# Tuning a minibinder against a plasmid transfer protein

The starting design is a 64-residue minibinder that lies across several strands and neighboring loops of a plasmid transfer protein from Enterobacteriaceae.

Target sequence: MKTQVTNNQGQWPRVKVFSSSAAMEFLINHVDAEGEGNKEKSFISLVVANADGAGGYHWDTAEAIRLKLSHTEVMSLTSVFLRIKTEHNIEKRKTAHHSSPAYKNIRISPNPRESGLLLNAGIVFTEKTPVTKNISYRLPVNEMDCVRVGLFLLGYLTEVTPMVSSDAIITALRLSESRSPKLRPQFTS

Starting design: MELIRVERSVIGDYIYYFFFNQQNRLVKALKVDAKTGEVEEIKGLKPEDMDNYDFQGAFIIKVQ

A model of the two together, with the target as the first chain:
Amino acid sequence: MKTQVTNNQGQWPRVKVFSSSAAMEFLINHVDAEGEGNKEKSFISLVVANADGAGGYHWDTAEAIRLKLSHTEVMSLTSVFLRIKTEHNIEKRKTAHHSSPAYKNIRISPNPRESGLLLNAGIVFTEKTPVTKNISYRLPVNEMDCVRVGLFLLGYLTEVTPMVSSDAIITALRLSESRSPKLRPQFTS
Amino acid sequence: MELIRVERSVIGDYIYYFFFNQQNRLVKALKVDAKTGEVEEIKGLKPEDMDNYDFQGAFIIKVQ
Repeated sequence: MKTQVTNNQGQWPRVKVFSSSAAMEFLINHVDAEGEGNKEKSFISLVVANADGAGGYHWDTAEAIRLKLSHTEVMSLTSVFLRIKTEHNIEKRKTAHHSSPAYKNIRISPNPRESGLLLNAGIVFTEKTPVTKNISYRLPVNEMDCVRVGLFLLGYLTEVTPMVSSDAIITALRLSESRSPKLRPQFTS
Repeated sequence: MELIRVERSVIGDYIYYFFFNQQNRLVKALKVDAKTGEVEEIKGLKPEDMDNYDFQGAFIIKVQ
């Protein structure tokens, strides 16, 4: 029987955020290149899971939204959680859910009702059938959890970008944002 | 007893299973031809090859 073992909290390098309706985690995965010498490569997975109504979350079901993040996506999300960048969208990631074509969407943006950020995650099916209902999760992320997630992601970036300090990464992210051809004006709350 | 997280990826007519141990290290990968049922173990998987896969579901198995 599975209870709250979805997080395996002492065994997996990860950071988690919980709310009454949903939870998320960023998980570091490792792929050892057997026979390729000594360079290990890593990648981040984002998982968003619905609350089960009993104090836990449905981490290990098909309804959980799972996304392998590219390096660029991790950099962008790090910028958002550290409040260097206002928001970020990962849109129209092609997928299949229960063998039906769909798209994954993730949006991280300022929370309109309180401080911090709001994560919206969804699966949108391209064909509607009686069994293909869109999935949508909302997860408020308070200010301290934004810091905790941002620092976790920055730590990951520092680890996988050898010879580059965390301060250099932050500086690069700030410079990248200041040079972005953004619509004007941009306001944060 | 060891818990293994299995990530599943479906691409075309193939189903891929990636097995991660409790340290989140990939320990096995399988390719299943959905039409024939043929199972092939993927060996020598490079880290950059993981960019080709979309994780579409996961489950935990016990290995004893």

The binder's N24 and L26 form backbone hydrogen bonds with target H30, while its P47, M50 and F55 cover a nonpolar patch around target V31 and F43. Salt bridges surround this center: binder R25 pairs with target D32 and E40, and binder E7, D51 and D54 pair with target R66, K68 and K104, respectively.

Every structure and binding effect described here is computed, not measured. Each round mutates the best design so far, called the template.

## Round 1: Q22Y, R25K, Q56V

Binder Q22 hydrogen-bonds to target Q11 and rests on W12. Binder R25 lies against target H30 while pairing with D32 and E40, and binder Q56 grazes target T95 and A96.

Predicted binding is essentially unchanged, so the starting design remains the template. The tyrosine settles on target G10 and Q11, the valine stays peripheral, and the lysine keeps target H30 but loses the salt bridges. Either those bridges contribute little here, or another mutation offsets their loss.

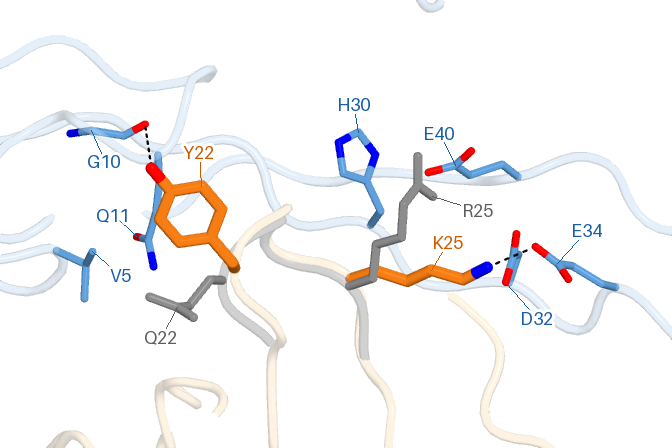
Q22Y and R25K near target G10, Q11, H30, D32 and E40, with old side chains gray, new ones orange and target residues blue. Only one of the repeated predictions is pictured each time, with dashes for its possible hydrogen bonds; only those that persist from model to model count as bonds in the text.

## Round 2: N24G

In a binder loop, N24 touches target W12 and P13, hydrogen-bonds to the backbone of target I28, and pairs its own backbone with target H30.

The mutation is predicted to boost binding, and N24G joins the template. Of those contacts, glycine keeps only the backbone pairing, so added contact cannot explain the gain. Glycine tolerates unusual backbone angles and may let the loop meet the target strand with less strain.

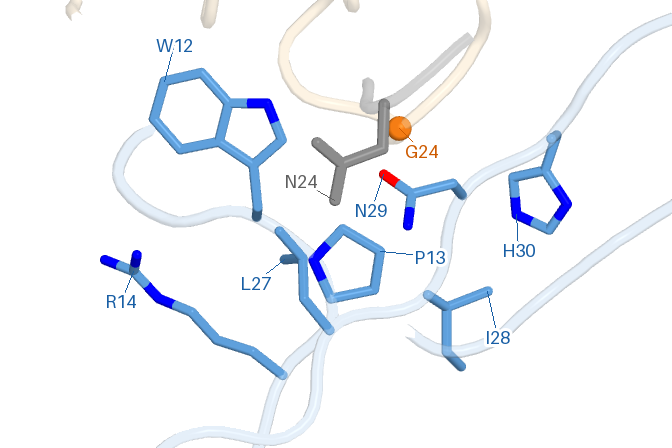
N24G beside target W12, P13, I28 and H30.

## Round 3: I4W, M50E, F59Y

M50, in the binder's helix, lies on target V31 and F43. The binder's strand residues I4 and F59 only brush target W12 and D60, respectively.

Computed binding goes down sharply, and the template stands. The binder shifts, its P47 leaves the target, and neither new aromatic finds a lasting partner. Glutamate trades the methionine's packing for a backbone hydrogen bond with target K68. A charge introduced at a nonpolar patch is the likeliest cause, although it is not tested alone.

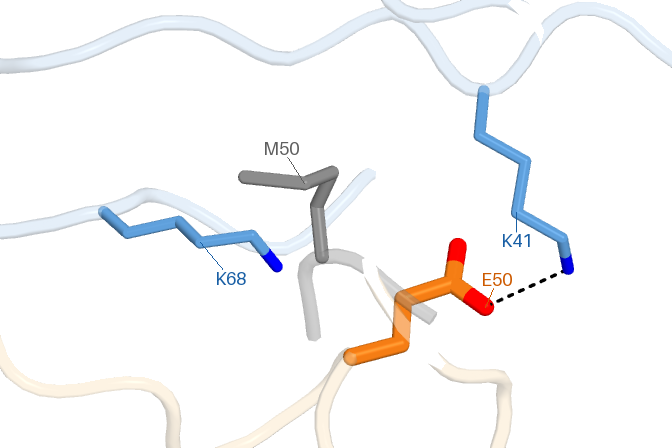
M50E near target K41 and K68, with the old binder laid onto the new pose.

## Round 4: R25K, L45S

Binder R25 bridges to target D32 and E40, while L45, in another binder loop, lightly touches target V31 and D32.

Predicted affinity decreases, and neither mutation is kept. Lysine retains the bridge to target E40 only, serine grazes target A33, and binder P47 loses target V31. Since R25K is tolerated in round 1, suspicion falls on L45S, which may remove support for the adjoining helix.

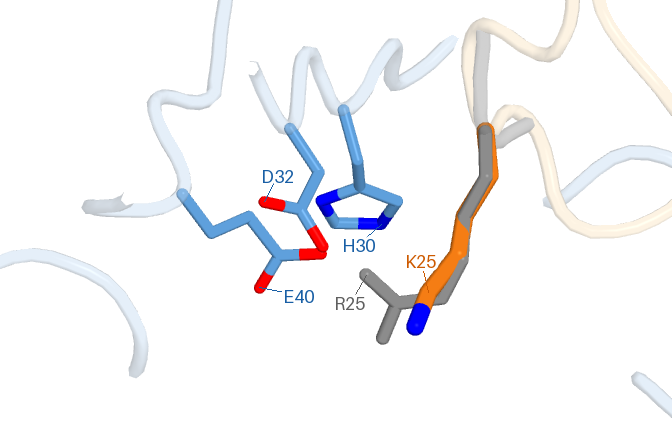
R25K with target H30, D32 and E40.

## Round 5: A58S

A58, on the binder's fifth strand, makes glancing contact with target D60 and R66.

Predicted binding is weaker, so alanine stays. Serine does gain a hydrogen bond to target R66, but that bond may not repay the cost of stripping water from a short polar side chain.

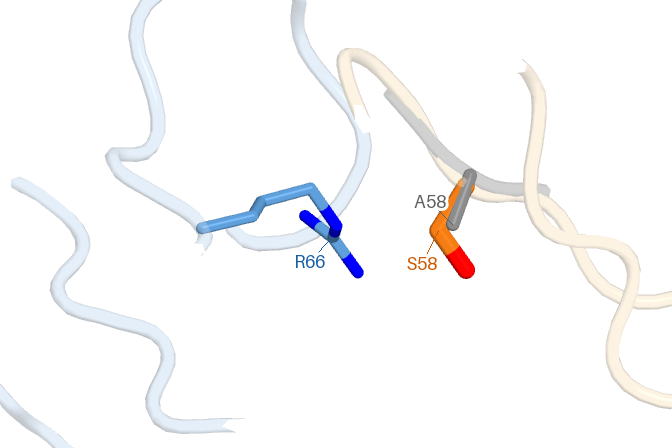
A58S next to target R66.

## Round 6: I4E, G24A, R25L

Binder I4 skims target W12, binder G24 pairs with the backbone of target H30, and binder R25 engages target D32 and E40.

Together the mutations are predicted to diminish binding, and they are dropped. Glutamate only grazes target R14, alanine keeps the backbone bond and adds contact with target L27, and leucine cannot form salt bridges. Binder R5, P47 and M50 also lose some packing. Lost charge pairing and a less flexible loop are both plausible causes.

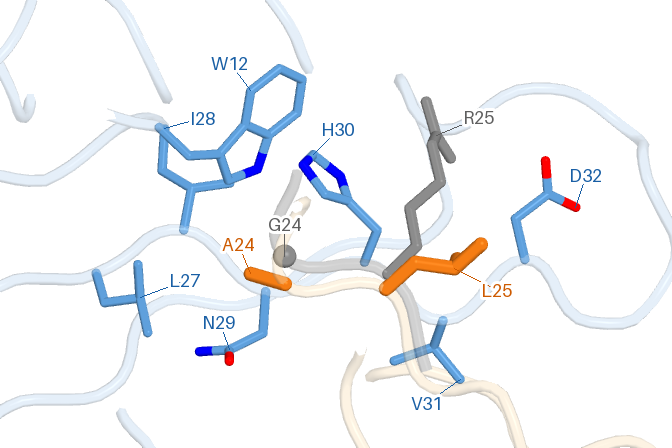
G24A and R25L near target L27, H30 and D32.

## Round 7: P47F, Q56T

P47, in the binder's helix, sits against target V31, A33 and K41. Binder Q56 lies loosely beside target A62, R66, T95 and A96.

Predicted affinity increases, and both mutations enter the template. Phenylalanine spreads over target V31, K41, S42 and F43, while threonine remains as peripheral as glutamine. The ring's fuller coverage of the nonpolar patch probably explains the gain, though the pair is not separated.

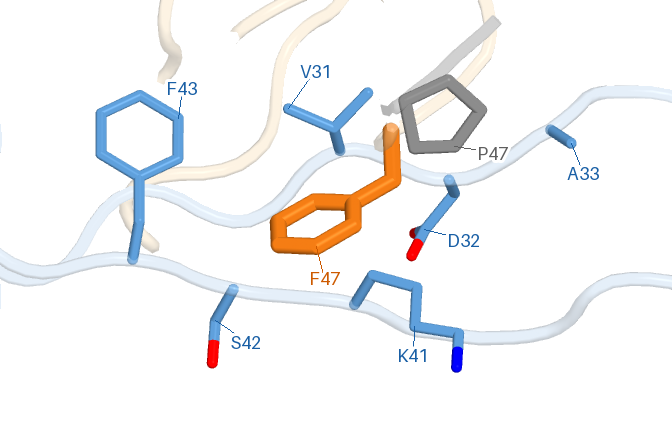
P47F among target V31, A33, K41, S42 and F43.

## Round 8: R25Y, K46A

Binder R25 now lies against target H30 and E40, with its salt bridges intact. Loop residue K46 of the binder scarcely reaches target V31.

Computed binding goes down, leaving the template unchanged. Tyrosine holds only target H30, and alanine has no stable contact. Because the old lysine touches so little, losing the positive charge beside target D32 and E40 seems the larger cost.

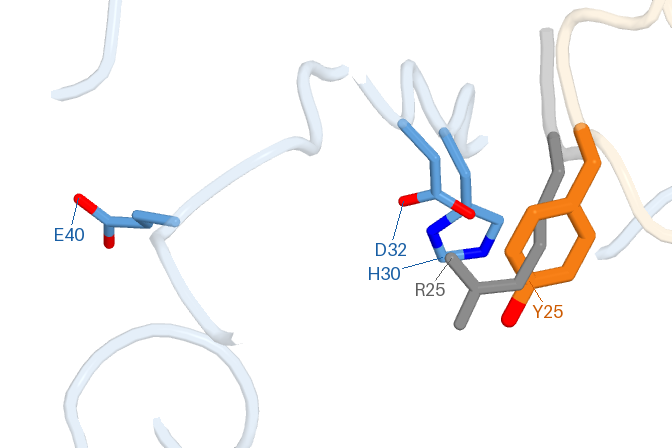
R25Y beside target H30, D32 and E40.

## Round 9: R8K, Y53H, F59M

Binder R8, on the first strand, and Y53, in a loop, have no persistent target contact. Binder F59 just brushes target D60.

The variant has weaker predicted binding and is set aside. Histidine grazes target K68, while the other new residues find no partner. Elsewhere, packing is lost between binder R25 and target E40, and between binder F47 and target V31. Contacts at the mutated sites do not explain the result.

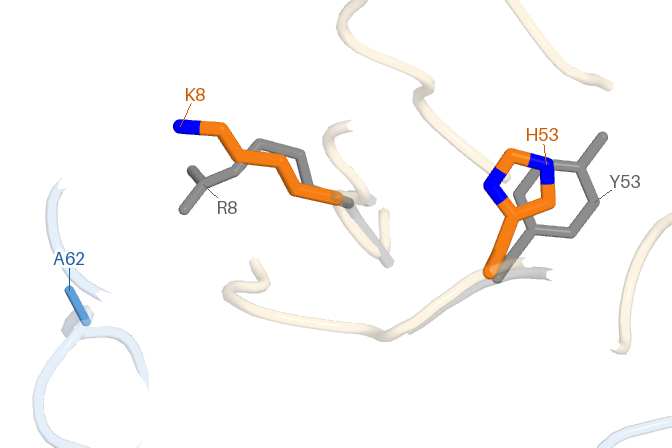
Y53H and R8K, shown with target A62.

## Round 10: Q22E, D54E, A58R

Binder Q22 rests on target G10 and W12. In another loop, binder D54 hydrogen-bonds to target T95 and pairs with K104, while binder A58 hardly touches target D60 and R66.

Computed binding goes up, and all three mutations are carried forward. Arginine forms salt bridges with target E25 and D60, a hydrogen bond to Q9 and a backbone pairing with D60. Binder E54 keeps the aspartate's partners, and binder E22 makes only light contact.

Reaching the acidic pair probably outweighs both the nearby positive charge of target R14 and losses elsewhere, including the bridge from binder E7 to target R66. The arginine's share is not isolated, however.

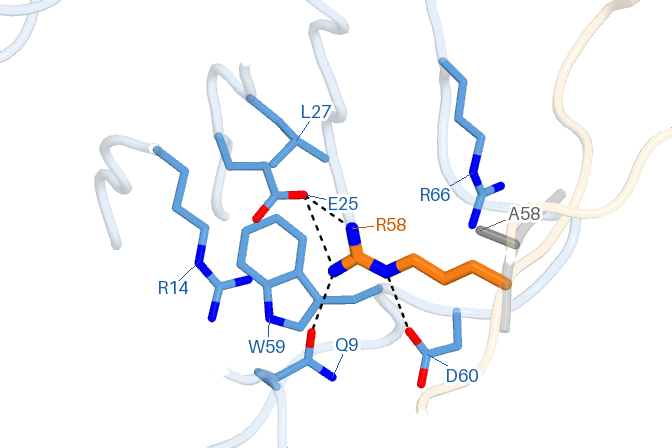
A58R among target Q9, R14, E25 and D60.

## Round 11: L3S, M50Q, I60V

Binder L3 leans on target W12, and binder M50 covers target V31 and F43. On the fifth strand, binder I60 pairs with the backbone of target T6 and nestles against N8, Q9 and W12.

Predicted affinity decreases greatly, so the template is retained. Serine hydrogen-bonds to target Q11, glutamine leaves the nonpolar patch, and valine keeps only target W12. Binder D51 also loses its salt bridge. Thinning the hydrophobic contact at several sites at once likely accounts for the large drop.

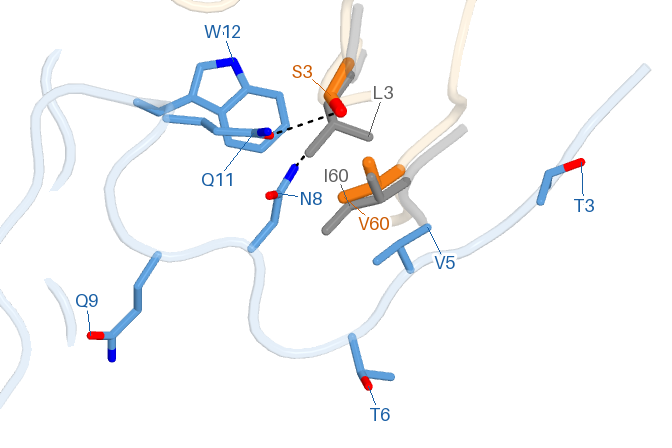
I60V and L3S near target T6, N8, Q9, Q11 and W12.

## Round 12: L3T, E54H, F55Y

Binder L3 contacts target W12, binder E54 bonds with target T95 and K104, and the neighboring binder F55 lies on target F43.

Predicted binding is much weaker, and the mutations are discarded. Threonine only skims target W12, and histidine touches target T95 without the hydrogen bond or salt bridge. Tyrosine moves from target F43 to R66 and K68, while binder F47 and M50 lose target V31. Both lost charge pairing and a disturbed nonpolar center may contribute.

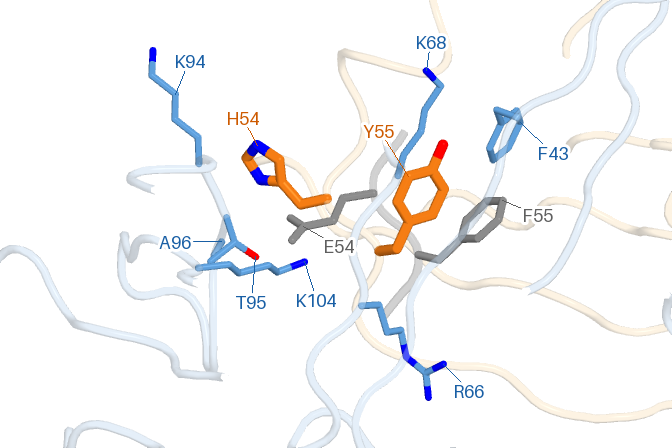
F55Y and E54H with target F43, R66, K68, T95 and K104.

## Round 13: F47L, D51V

Binder F47 covers target V31, K41, S42 and F43 and pairs with the backbone of D32. Further along the helix, binder D51 bridges to target K68.

These mutations are predicted to diminish binding and are not adopted. Leucine loses target V31 and the backbone bond, and valine makes no lasting contact. The smaller side chain, the missing salt bridge or both could be responsible.

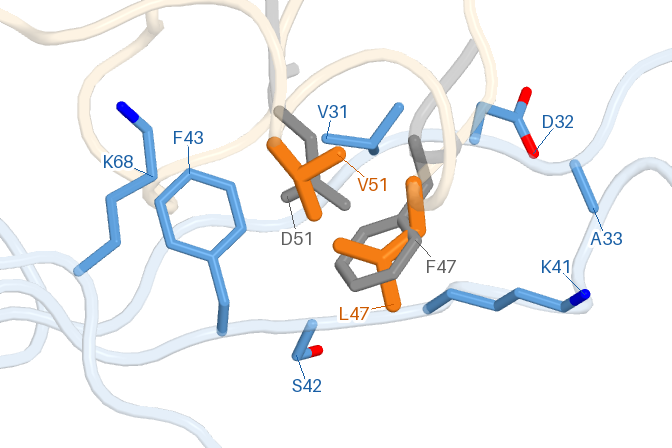
F47L and D51V near target V31, D32, F43 and K68.

## Round 14: E7Y, R58A, Q64R

Binder E7 now only grazes target L27, binder R58 engages target Q9, E25 and D60, and the binder's terminal Q64 has no regular partner.

Computed binding goes down steeply, and the template holds. Tyrosine lies against target R66, while neither alanine nor the new arginine keeps a contact. The binder shifts, and its R5 abandons target W12, L27 and N29 for D60. This fits an anchoring role for binder R58, although E7Y could also drive the movement.

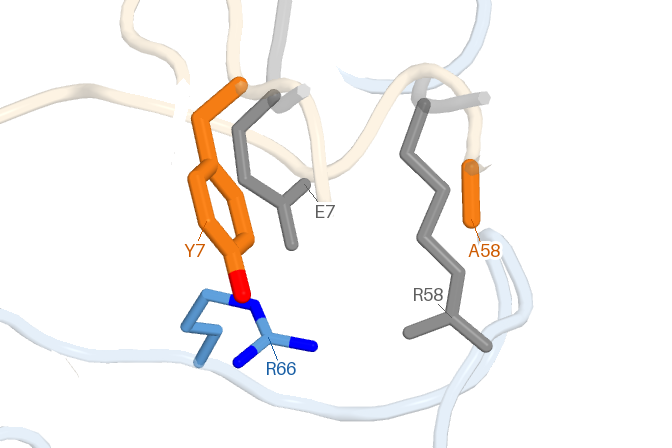
R58A and E7Y near target R66, with the old binder laid onto the new pose.

## Round 15: L26R, F47V

Binder L26 pairs with the backbone of target H30 and touches V31, part of the patch that binder F47 covers.

Predicted affinity decreases, so both template residues stay. Arginine preserves the leucine's contacts, and valine reaches the same packing partners as phenylalanine but loses the backbone bond to target D32. Valine may fill the space less completely, and a charge may be unwelcome beside target V31.

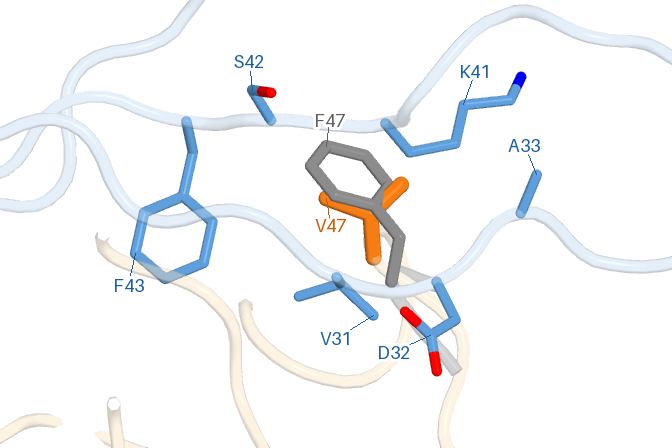
F47V among target V31, D32, K41, S42 and F43.

## Round 16: R5Y, E22I

On the first strand, binder R5 stretches over target W12 and L27 and hydrogen-bonds to N29. Binder E22 lightly touches target Q11, W12 and P13.

Predicted binding is far weaker, and the pair is rejected. The variant cannot be placed reliably on the target, so its contacts are unknown. One possibility is that a rigid ring cannot reproduce the arginine's flexible reach.

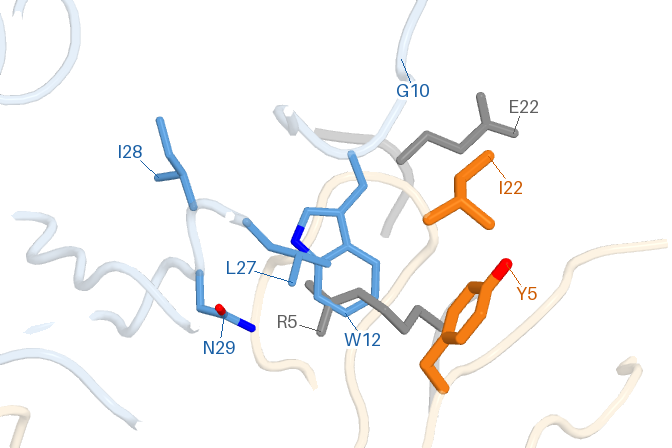
R5Y and E22I with target W12, L27 and N29.

## Round 17: F20L, N21Y, G24Q

Binder F20, on the second strand, rests on target N29. In the following loop, binder N21 and G24 make backbone hydrogen bonds with target W12 and H30, respectively.

The combination is predicted to diminish binding severely, and the template is kept. No trustworthy bound arrangement emerges. Losing glycine may strain the loop, in line with round 2, but the other mutations could matter as much.

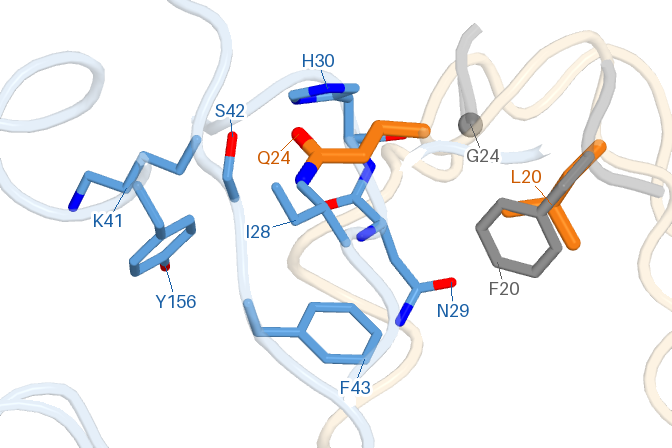
G24Q and F20L near target I28, N29, H30 and F43, with the variant laid onto the earlier design's pose.

## Round 18: R5K, E22L

Binder R5 contacts target W12, L27 and N29, while binder E22 sits at the edge of the target loop bearing W12.

Predicted affinity decreases sharply, and neither mutation is retained. Lysine keeps the arginine's partners, and leucine adds packing against target Q11 and W12. Binder R58 loses its backbone pairing with target D60, but the contacts hardly explain so large a drop.

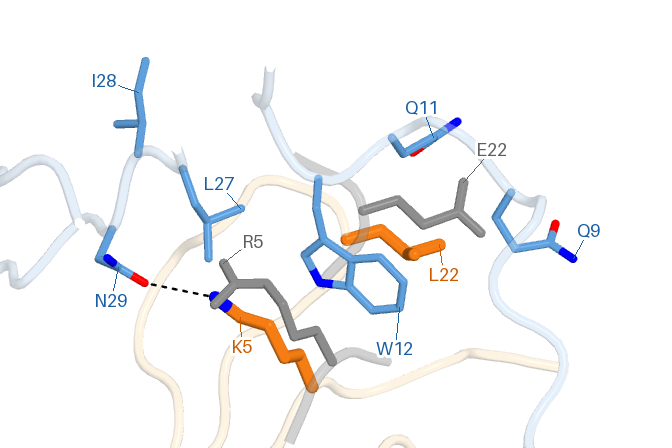
R5K and E22L near target Q11, W12, L27 and N29.

## The resulting design

The best design is the template from round 10, which carries Q22E, N24G, P47F, D54E, Q56T and A58R. Its predicted binding is far stronger than that of the starting design, and its interface is modelled with confidence.

Final design: MELIRVERSVIGDYIYYFFFNEQGRLVKALKVDAKTGEVEEIKGLKFEDMDNYEFTGRFIIKVQ

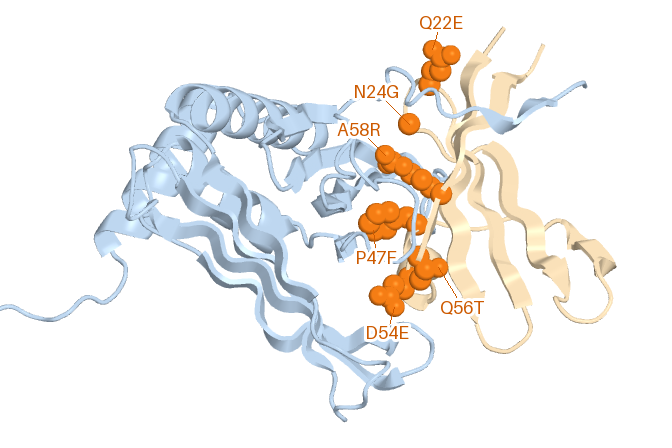
The whole final complex, with the target pale blue, the binder pale orange and side chains that differ from the start as orange spheres.

## What this target wants from a binder

The predictions favor hydrophobic cover for target V31 and F43, supplied by binder L26, F47, M50 and F55, with a large ring preferred at position 47. Around target W12, they favor nonpolar binder L3 and I60 together with arginine at position 5, although that arginine is only ever replaced alongside E22.

Backbone pairing also carries the modelled interface. Binder G24 and L26 pair with target H30, and binder I60 and K62 with target T6 and Q4. Glycine at position 24 is the only improvement traced to a single mutation, so the other preferences are less certain.

Around these regions, the predictions favor complementary charges: a long basic side chain at binder position 58 for target E25 and D60, and acidic ones at 51 and 54 for target K68 and K104. They also lean toward a basic residue at binder position 25, near target E40.

They disfavor variants that put polar or charged groups on the nonpolar patches, shrink binder F47, replace binder G24, or place serine at position 58. An added hydrogen bond or contact does not by itself mean stronger predicted binding.